Antibody variants against a RelE/ParE family toxin

The binder covered a mostly helical face of a Pseudomonadota type II toxin-antitoxin system RelE/ParE family toxin, along with part of its N-terminal strand. This surface mixed acidic side chains with nonpolar patches. All structures here were computed, and every binding outcome is a prediction drawn from a modeled interface, not a measurement.

Target sequence: MRLVISPMAEQDIEEIGDYIALDNPARALSFIEELYQQCRRIGETPKLYRRRDELGKGVRGCPYGRYLIVFSNKQDEARIERVLHMARDPGPHFAE

Starting antibody Fv: VH: EVQLVESGGGLVQPGGSLRLSCAASGFTFSNYNMNWVRQAPGKGLEWVGQIRTKANSYTTHYAESVKGRFTISRDDSKNSLYLQMNSLKTEDTAVYYCARTAWILQVIAYWGQGTTVTVSS VL: DIVMTQTPLSLSVTPGQPASISCKSSQSLLNSGGFTRLNWVLQKPGQSPQRLIYEVTILHSGVPDRFSGSGSGTDFTLKISRVEAEDVGVYYCMQNLSLSTFGQGTKLEIK

The two are predicted to dock like this:
Amino acid sequence: MRLVISPMAEQDIEEIGDYIALDNPARALSFIEELYQQCRRIGETPKLYRRRDELGKGVRGCPYGRYLIVFSNKQDEARIERVLHMARDPGPHFAE
Amino acid sequence: EVQLVESGGGLVQPGGSLRLSCAASGFTFSNYNMNWVRQAPGKGLEWVGQIRTKANSYTTHYAESVKGRFTISRDDSKNSLYLQMNSLKTEDTAVYYCARTAWILQVIAYWGQGTTVTVSS
Amino acid sequence: DIVMTQTPLSLSVTPGQPASISCKSSQSLLNSGGFTRLNWVLQKPGQSPQRLIYEVTILHSGVPDRFSGSGSGTDFTLKISRVEAEDVGVYYCMQNLSLSTFGQGTKLEIK
Repeated sequence: MRLVISPMAEQDIEEIGDYIALDNPARALSFIEELYQQCRRIGETPKLYRRRDELGKGVRGCPYGRYLIVFSNKQDEARIERVLHMARDPGPHFAE
Repeated sequence: EVQLVESGGGLVQPGGSLRLSCAASGFTFSNYNMNWVRQAPGKGLEWVGQIRTKANSYTTHYAESVKGRFTISRDDSKNSLYLQMNSLKTEDTAVYYCARTAWILQVIAYWGQGTTVTVSS
Repeated sequence: DIVMTQTPLSLSVTPGQPASISCKSSQSLLNSGGFTRLNWVLQKPGQSPQRLIYEVTILHSGVPDRFSGSGSGTDFTLKISRVEAEDVGVYYCMQNLSLSTFGQGTKLEIK
């Protein structure tokens, strides 16, 4: 399964790294590595993860820490669409 | 938007010195390892060196070809990266790029436009 | 230092045909965390370098899916399934396991 990280998900990950680094730069590095590894696991078996149709057509979600990895999959591709903080309402980001 | 703007290039004689600057904007400069990469006319890319963040004690690393002659520094309060080049040689003639890493795997991901250094008599 | 060796150094391709670029490293690029520190960079004519692929296979956002990367250990390949005119430029493999080093570059031209 091919793994793709969307432009918006790349931005989300960069913002997460910057946010954590305000208080704990070493943890920012380790957390982003863990998050990326979880994205790789999604790319291996995307159908293991719960459907989240309320977030958008054809998407699934993988919780990781306080974040939700939102992705879609096609025949040969798992596409990471967003990485969102769970305390926020993710609905408006995909309601359209 | 990440922006990196190099300056300070010019013509200098062998044995001379020159100081390059890179002005950063659009991101929290102090969070990122920063790199210098150069490209001699008609040649490929060559990594020059890196400076890490305050959290990593601003440690620096250099390519063997520039060790002892070049010094990388940064000023996080001015969002600026510097390259001090001493004892310049004609083989140091190149376009010098400022480059920033990404959080994912610390890959060099963003590049400036470059500034040209010419070392000749 | 880790030496990166690219072949070929120049490649002339008819539009619509595939292209393949090989990169070999002097030592394994797999780190203790299970990440292979091999990247591809493209420099188009008159432009600054830009990230193309990281960790062997992951396309940077906006890179067309006709690009693909493969390999492990010391042997890596960049493929373009159908070369287009916008693909002209110099392709570099780069390692970031120990410091950073680039391959010599492969110039891709349209014939």

Numbering is sequential along each chain. Binder residues are marked heavy or light, and all others belong to the target.

At the start, heavy CDR-H3 lay against the helices, with heavy W103 among E14, G17, A21, A28, L29 and I32. Heavy CDR-H1 met D18, while the light chain covered the regions around Y36, R40 and E10. Each design was made from the running best, initially this Fv, and compared with it.

1. Heavy L105S gave a large predicted loss. The CDR-H3 leucine had rested against Y36, whereas serine made no lasting contact. Light E55 also lost its hydrogen bond to Y36 and its salt bridge to R40, suggesting that the leucine helped organize this patch.

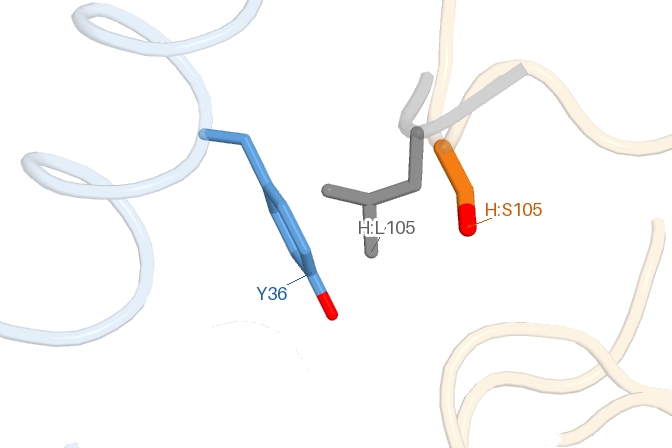
Heavy L105S beside target Y36, with the old side chain in gray, the new one in orange and the target in blue. Here and below, any dashes link polar atoms that lie close in one sampled model; the text goes by what most predictions agree on, which may be fewer bonds.

2. For heavy W103Y with light E55I, the predicted effect was strongly negative. The complex could not be modeled reliably, leaving the new contacts unknown. Tyrosine may have covered less of the tryptophan's site, and isoleucine could not replace the charge that light E55, in CDR-L2, had offered R40.

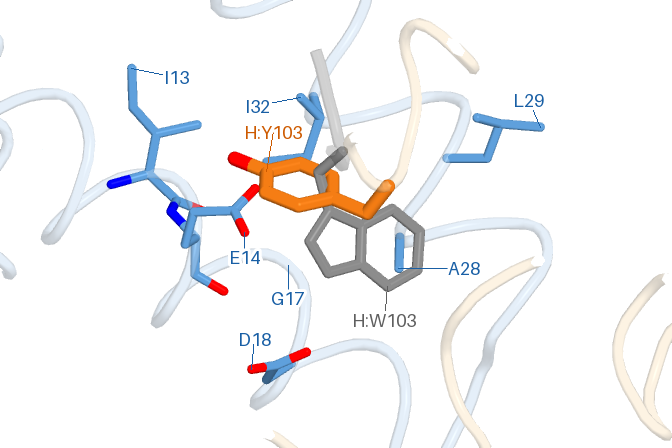
Heavy W103Y laid onto the earlier pose, near target E14, D18, L29 and I32.

3. Heavy A102F with heavy I104Y produced a large predicted loss. In CDR-H3, the alanine had only grazed E14, and the isoleucine had nestled against I13 and Y36. No dependable pose emerged, but either aromatic ring might have crowded the loop against the helices.

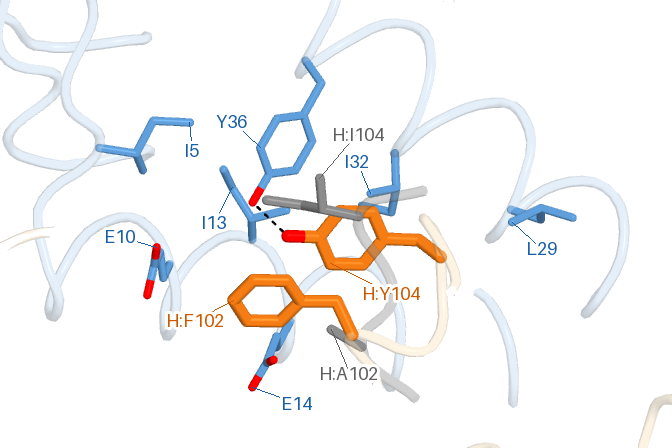
Heavy I104Y and heavy A102F near target E10, I13, E14 and Y36.

4. Heavy Q106N had a sharply negative predicted effect. The CDR-H3 glutamine had lain against L29, and the variant's placement was uncertain. Asparagine keeps the amide but is one methylene shorter, so reach may have mattered.

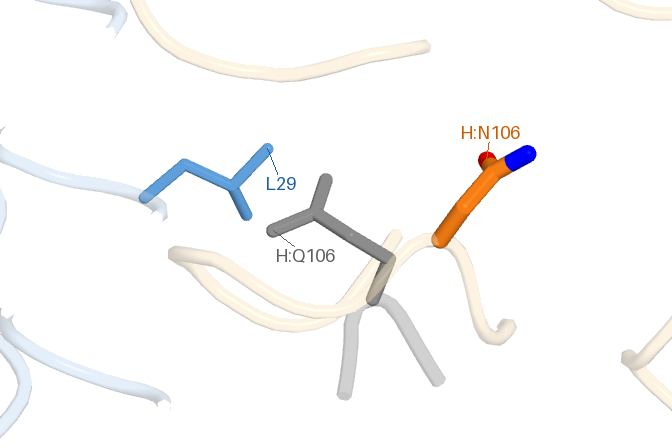
Heavy Q106N overlaid on the earlier pose beside target L29.

5. A large predicted loss followed heavy W103Q with light S61K. No trustworthy pose was obtained. Glutamine removed the broad ring lying against the helices, while lysine removed a CDR-L2 serine that had hydrogen-bonded to E10. Either change could have been responsible.

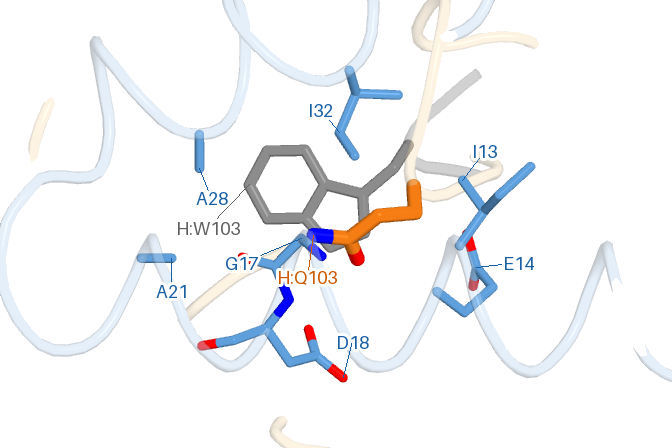
Heavy W103Q placed on the earlier pose among target E14, G17, D18, A21 and I32.

6. The predicted effect of heavy A102L with light G34Q was strongly negative. The CDR-L1 glycine had bonded to R40 through its backbone, and the new contacts could not be established. Glutamine may have disfavored a backbone shape open to glycine, or leucine may have been too bulky near E14.

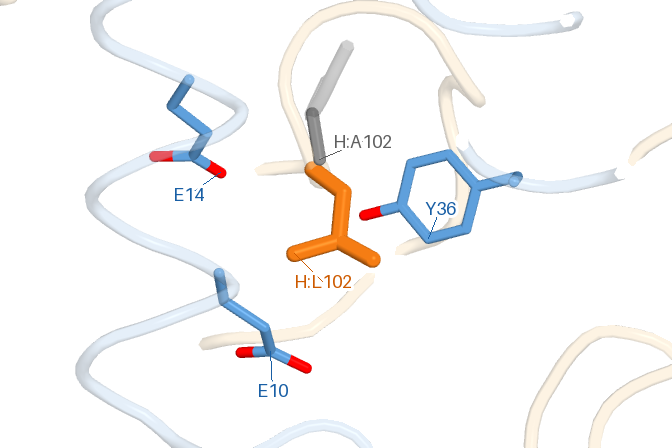
Heavy A102L near target E10, E14 and Y36.

7. Heavy Q106M with heavy Y110K brought a large predicted loss. The glutamine had contacted L29, while the tyrosine, also in CDR-H3, had only brushed E14. Methionine beside leucine and lysine beside glutamate look chemically reasonable, and without a reliable pose the contacts did not explain the result.

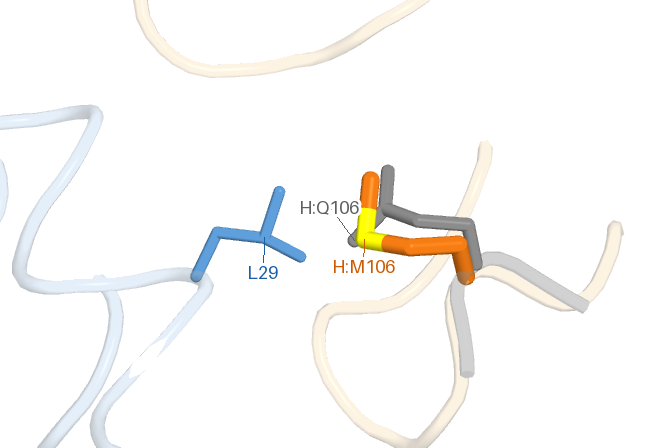
Heavy Q106M beside target L29.

8. Light I58M with light S98G led to a steep predicted loss. The CDR-L2 isoleucine had touched L3 on the target's strand, while the CDR-L3 serine had no persistent partner. The variant's pose was unclear, though both mutations could have added unhelpful flexibility.

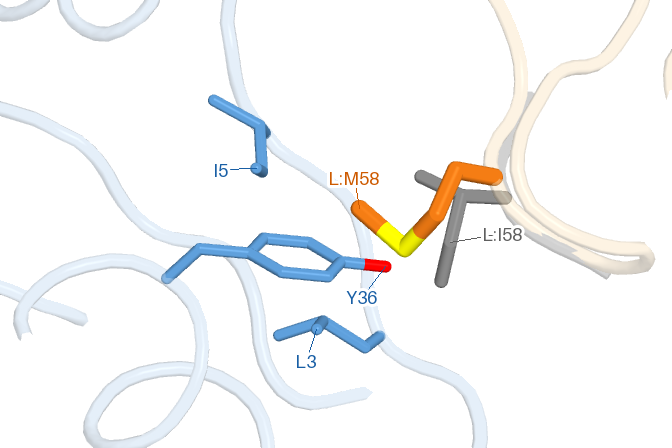
Light I58M laid onto the earlier pose near target L3, I5 and Y36.

9. Heavy N31F with light S61Y gave a predicted gain and became the running best. In CDR-H1, phenylalanine traded a hydrogen bond to D18 for packing against D18, A21 and L22. The tyrosine stayed against P7 but gave up the serine's hydrogen bonds to E10. Covering the nonpolar patch at A21 and L22 plausibly helped, although neither mutation was tested alone.

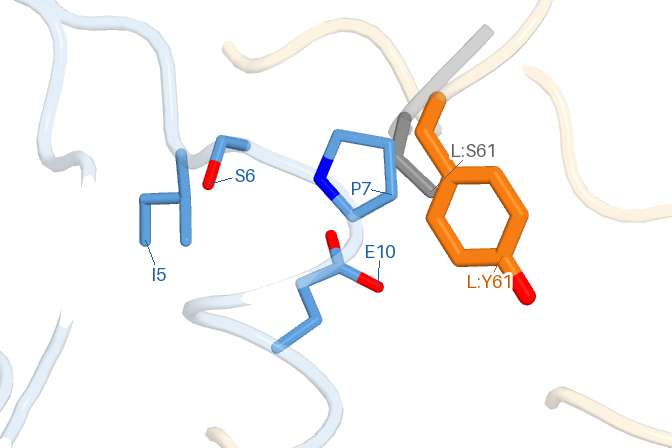
Light S61Y near target I5, S6, P7 and E10.

10. The predicted effect of heavy T28P was positive, and it was carried into the running best. Threonine had made no stable target contact, whereas proline settled against D18. Its ring may also have stiffened CDR-H1 in a suitable shape.

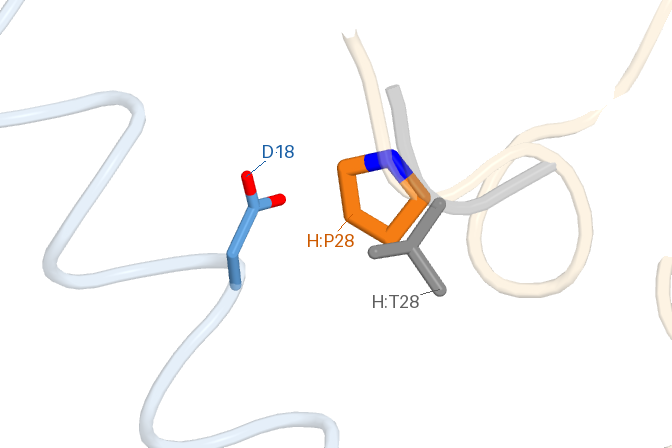
Heavy T28P beside target D18.

11. Light G33N left predicted binding about unchanged and was not carried forward. Where the CDR-L1 glycine had no regular partner, asparagine touched E33 and hydrogen-bonded to it. The new bond may only have repaid the cost of taking polar groups out of water.

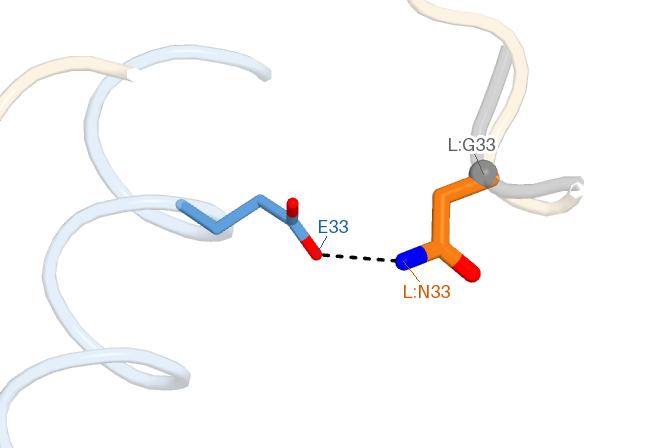
Light G33N beside target E33.

12. Heavy F31Y with light E55K resulted in a large predicted loss. The model gave no reliable placement. Lysine put a positive charge where glutamate had paired with R40, making repulsion plausible. The added tyrosine hydroxyl near A21 and L22 may also have carried a cost.

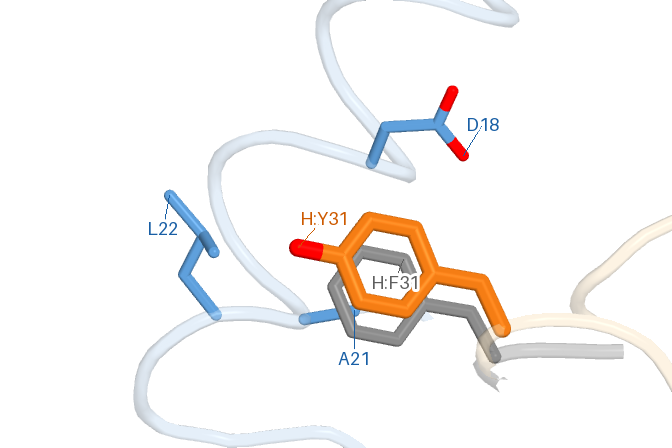
Heavy F31Y overlaid on the earlier pose near target D18, A21 and L22.

13. With heavy W103F, the predicted effect was strongly negative. Phenylalanine kept the backbone bond to E14 and still met G17, L29 and I32, but lost the packing against E14, A21 and A28 and the hydrogen bond to D18. Heavy Q106 also lost contact with L29. Both the size of the indole and its NH donor appeared to matter.

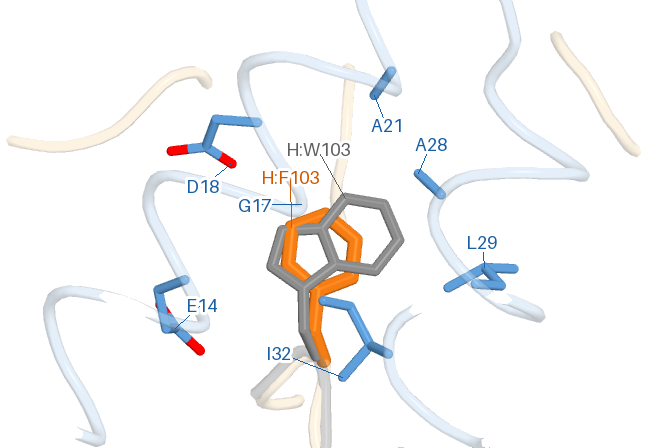
Heavy W103F among target E14, G17, D18, A21, A28, L29 and I32.

14. Light F35N with light Y61M incurred a large predicted loss. The CDR-L1 phenylalanine had spread across E33, Y36, Q37 and R40, whereas asparagine offered only a hydrogen bond to Q37. Methionine kept P7 and exchanged E10 for S6 and R79. Losing the aromatic cover on the helix was a likely cause, though it was not isolated.

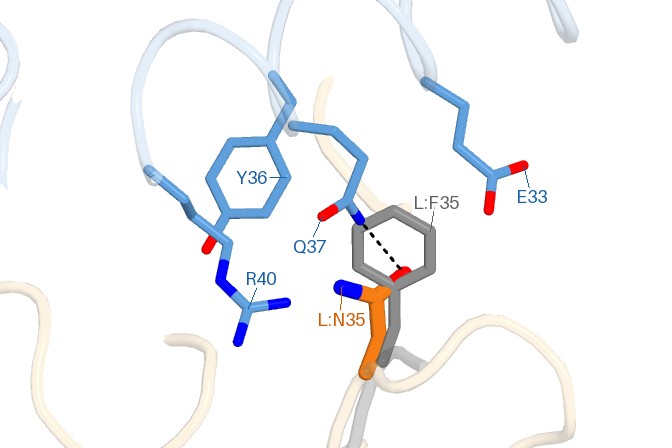
Light F35N near target E33, Y36, Q37 and R40.

15. Light G33N with light Y61S yielded a predicted gain, and both entered the running best. Asparagine bonded to E33, and the restored serine regained its backbone and side-chain bonds to E10. Light Y54 and light H60 also bonded to E10, while light R51 lost its salt bridge there. Since light G33N alone had been neutral, the serine probably made the difference, alone or together with the asparagine.

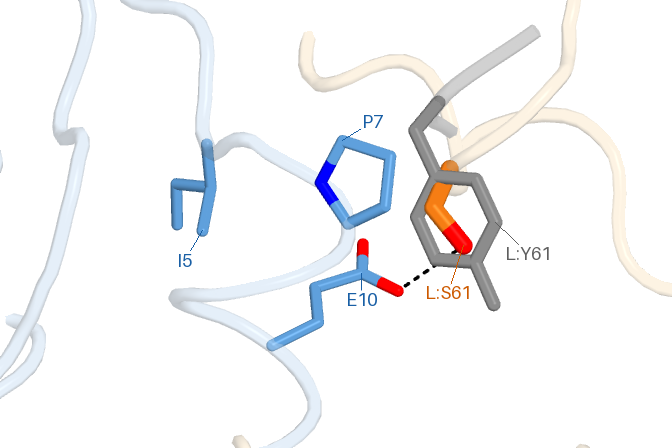
Light Y61S near target I5, P7 and E10.

16. Heavy W103P had a strongly negative predicted effect. No credible pose showed its contacts. Proline lacks both the indole and a backbone NH, and it may have bent CDR-H3 as well as leaving the site between the helices unfilled.

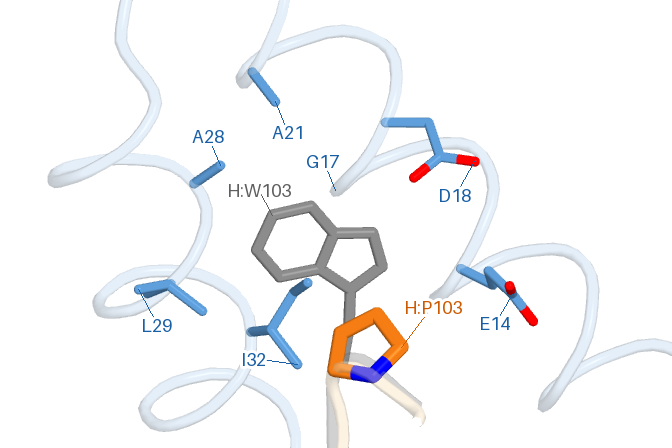
Heavy W103P among target E14, G17, D18, A21, L29 and I32.

17. Heavy W103R caused a large predicted loss. Arginine kept the backbone bond to E14 and formed a salt bridge with D18, but no longer touched A21, A28 or L29. Light-chain contacts around E10 also shifted. Charge pairing apparently could not replace the broad nonpolar face of tryptophan.

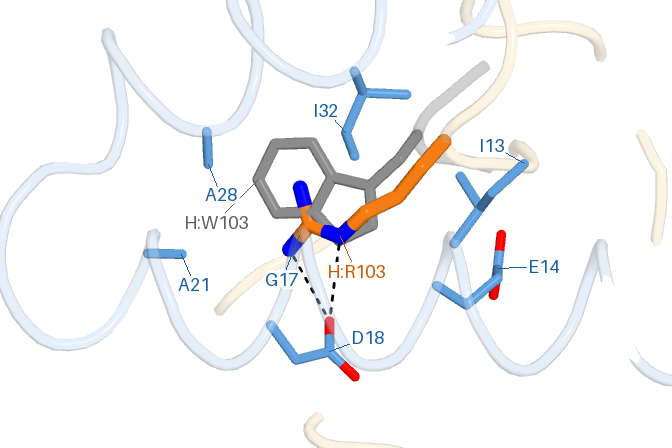
Heavy W103R near target E14, G17, D18 and I32.

18. For heavy L105R with light E55Q, the predicted loss was large. Both original residues had leaned on Y36, and the variant could not be placed with confidence. Adding a positive charge there while neutralizing the partner of R40 may have disrupted the patch.

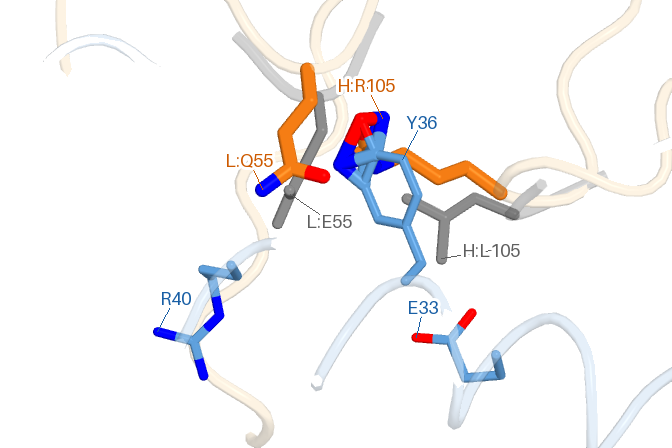
Light E55Q and heavy L105R near target E33, Y36 and R40.

Design 15 ranked best overall, with a large predicted gain over the start. It differed from the start by heavy T28P, heavy N31F and light G33N, with light position 61 back at serine.

Final sequence: VH: EVQLVESGGGLVQPGGSLRLSCAASGFPFSFYNMNWVRQAPGKGLEWVGQIRTKANSYTTHYAESVKGRFTISRDDSKNSLYLQMNSLKTEDTAVYYCARTAWILQVIAYWGQGTTVTVSS VL: DIVMTQTPLSLSVTPGQPASISCKSSQSLLNSNGFTRLNWVLQKPGQSPQRLIYEVTILHSGVPDRFSGSGSGTDFTLKISRVEAEDVGVYYCMQNLSLSTFGQGTKLEIK

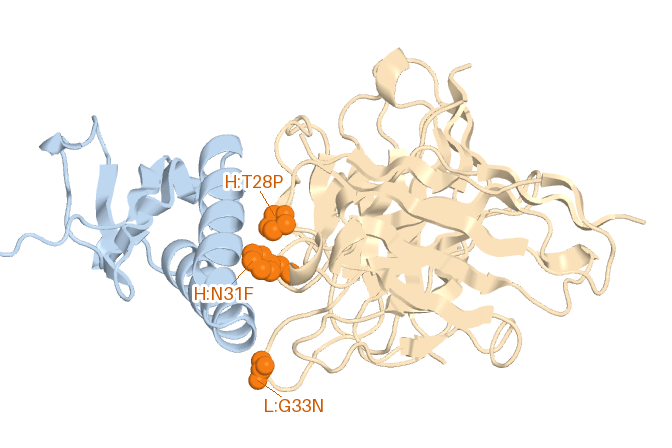
The whole final complex, with the target in pale blue, the binder in pale orange and the side chains that differ from the start as orange spheres.

The predictions favored an interface centered on heavy W103, whose broad ring covered nonpolar helix surface while donating a hydrogen bond to D18. Beside it, they favored aliphatic heavy I104 and heavy L105 against Y36, and the full length of heavy Q106 at L29. The patch around Y36 and R40 appeared to suit aromatic light F35 and acidic light E55, although these, like heavy I104, were changed only in paired mutations. At the edges, the preferred choices were heavy P28 against D18, heavy F31 over A21 and L22, and small, hydrogen-bonding light S61 at E10. Light N33 was tolerated but neutral alone. The predictions argued against replacing the tryptophan, shortening heavy Q106 or making heavy L105 small and polar. Less directly, they argued against enlarging heavy A102 or bringing positive charge near R40.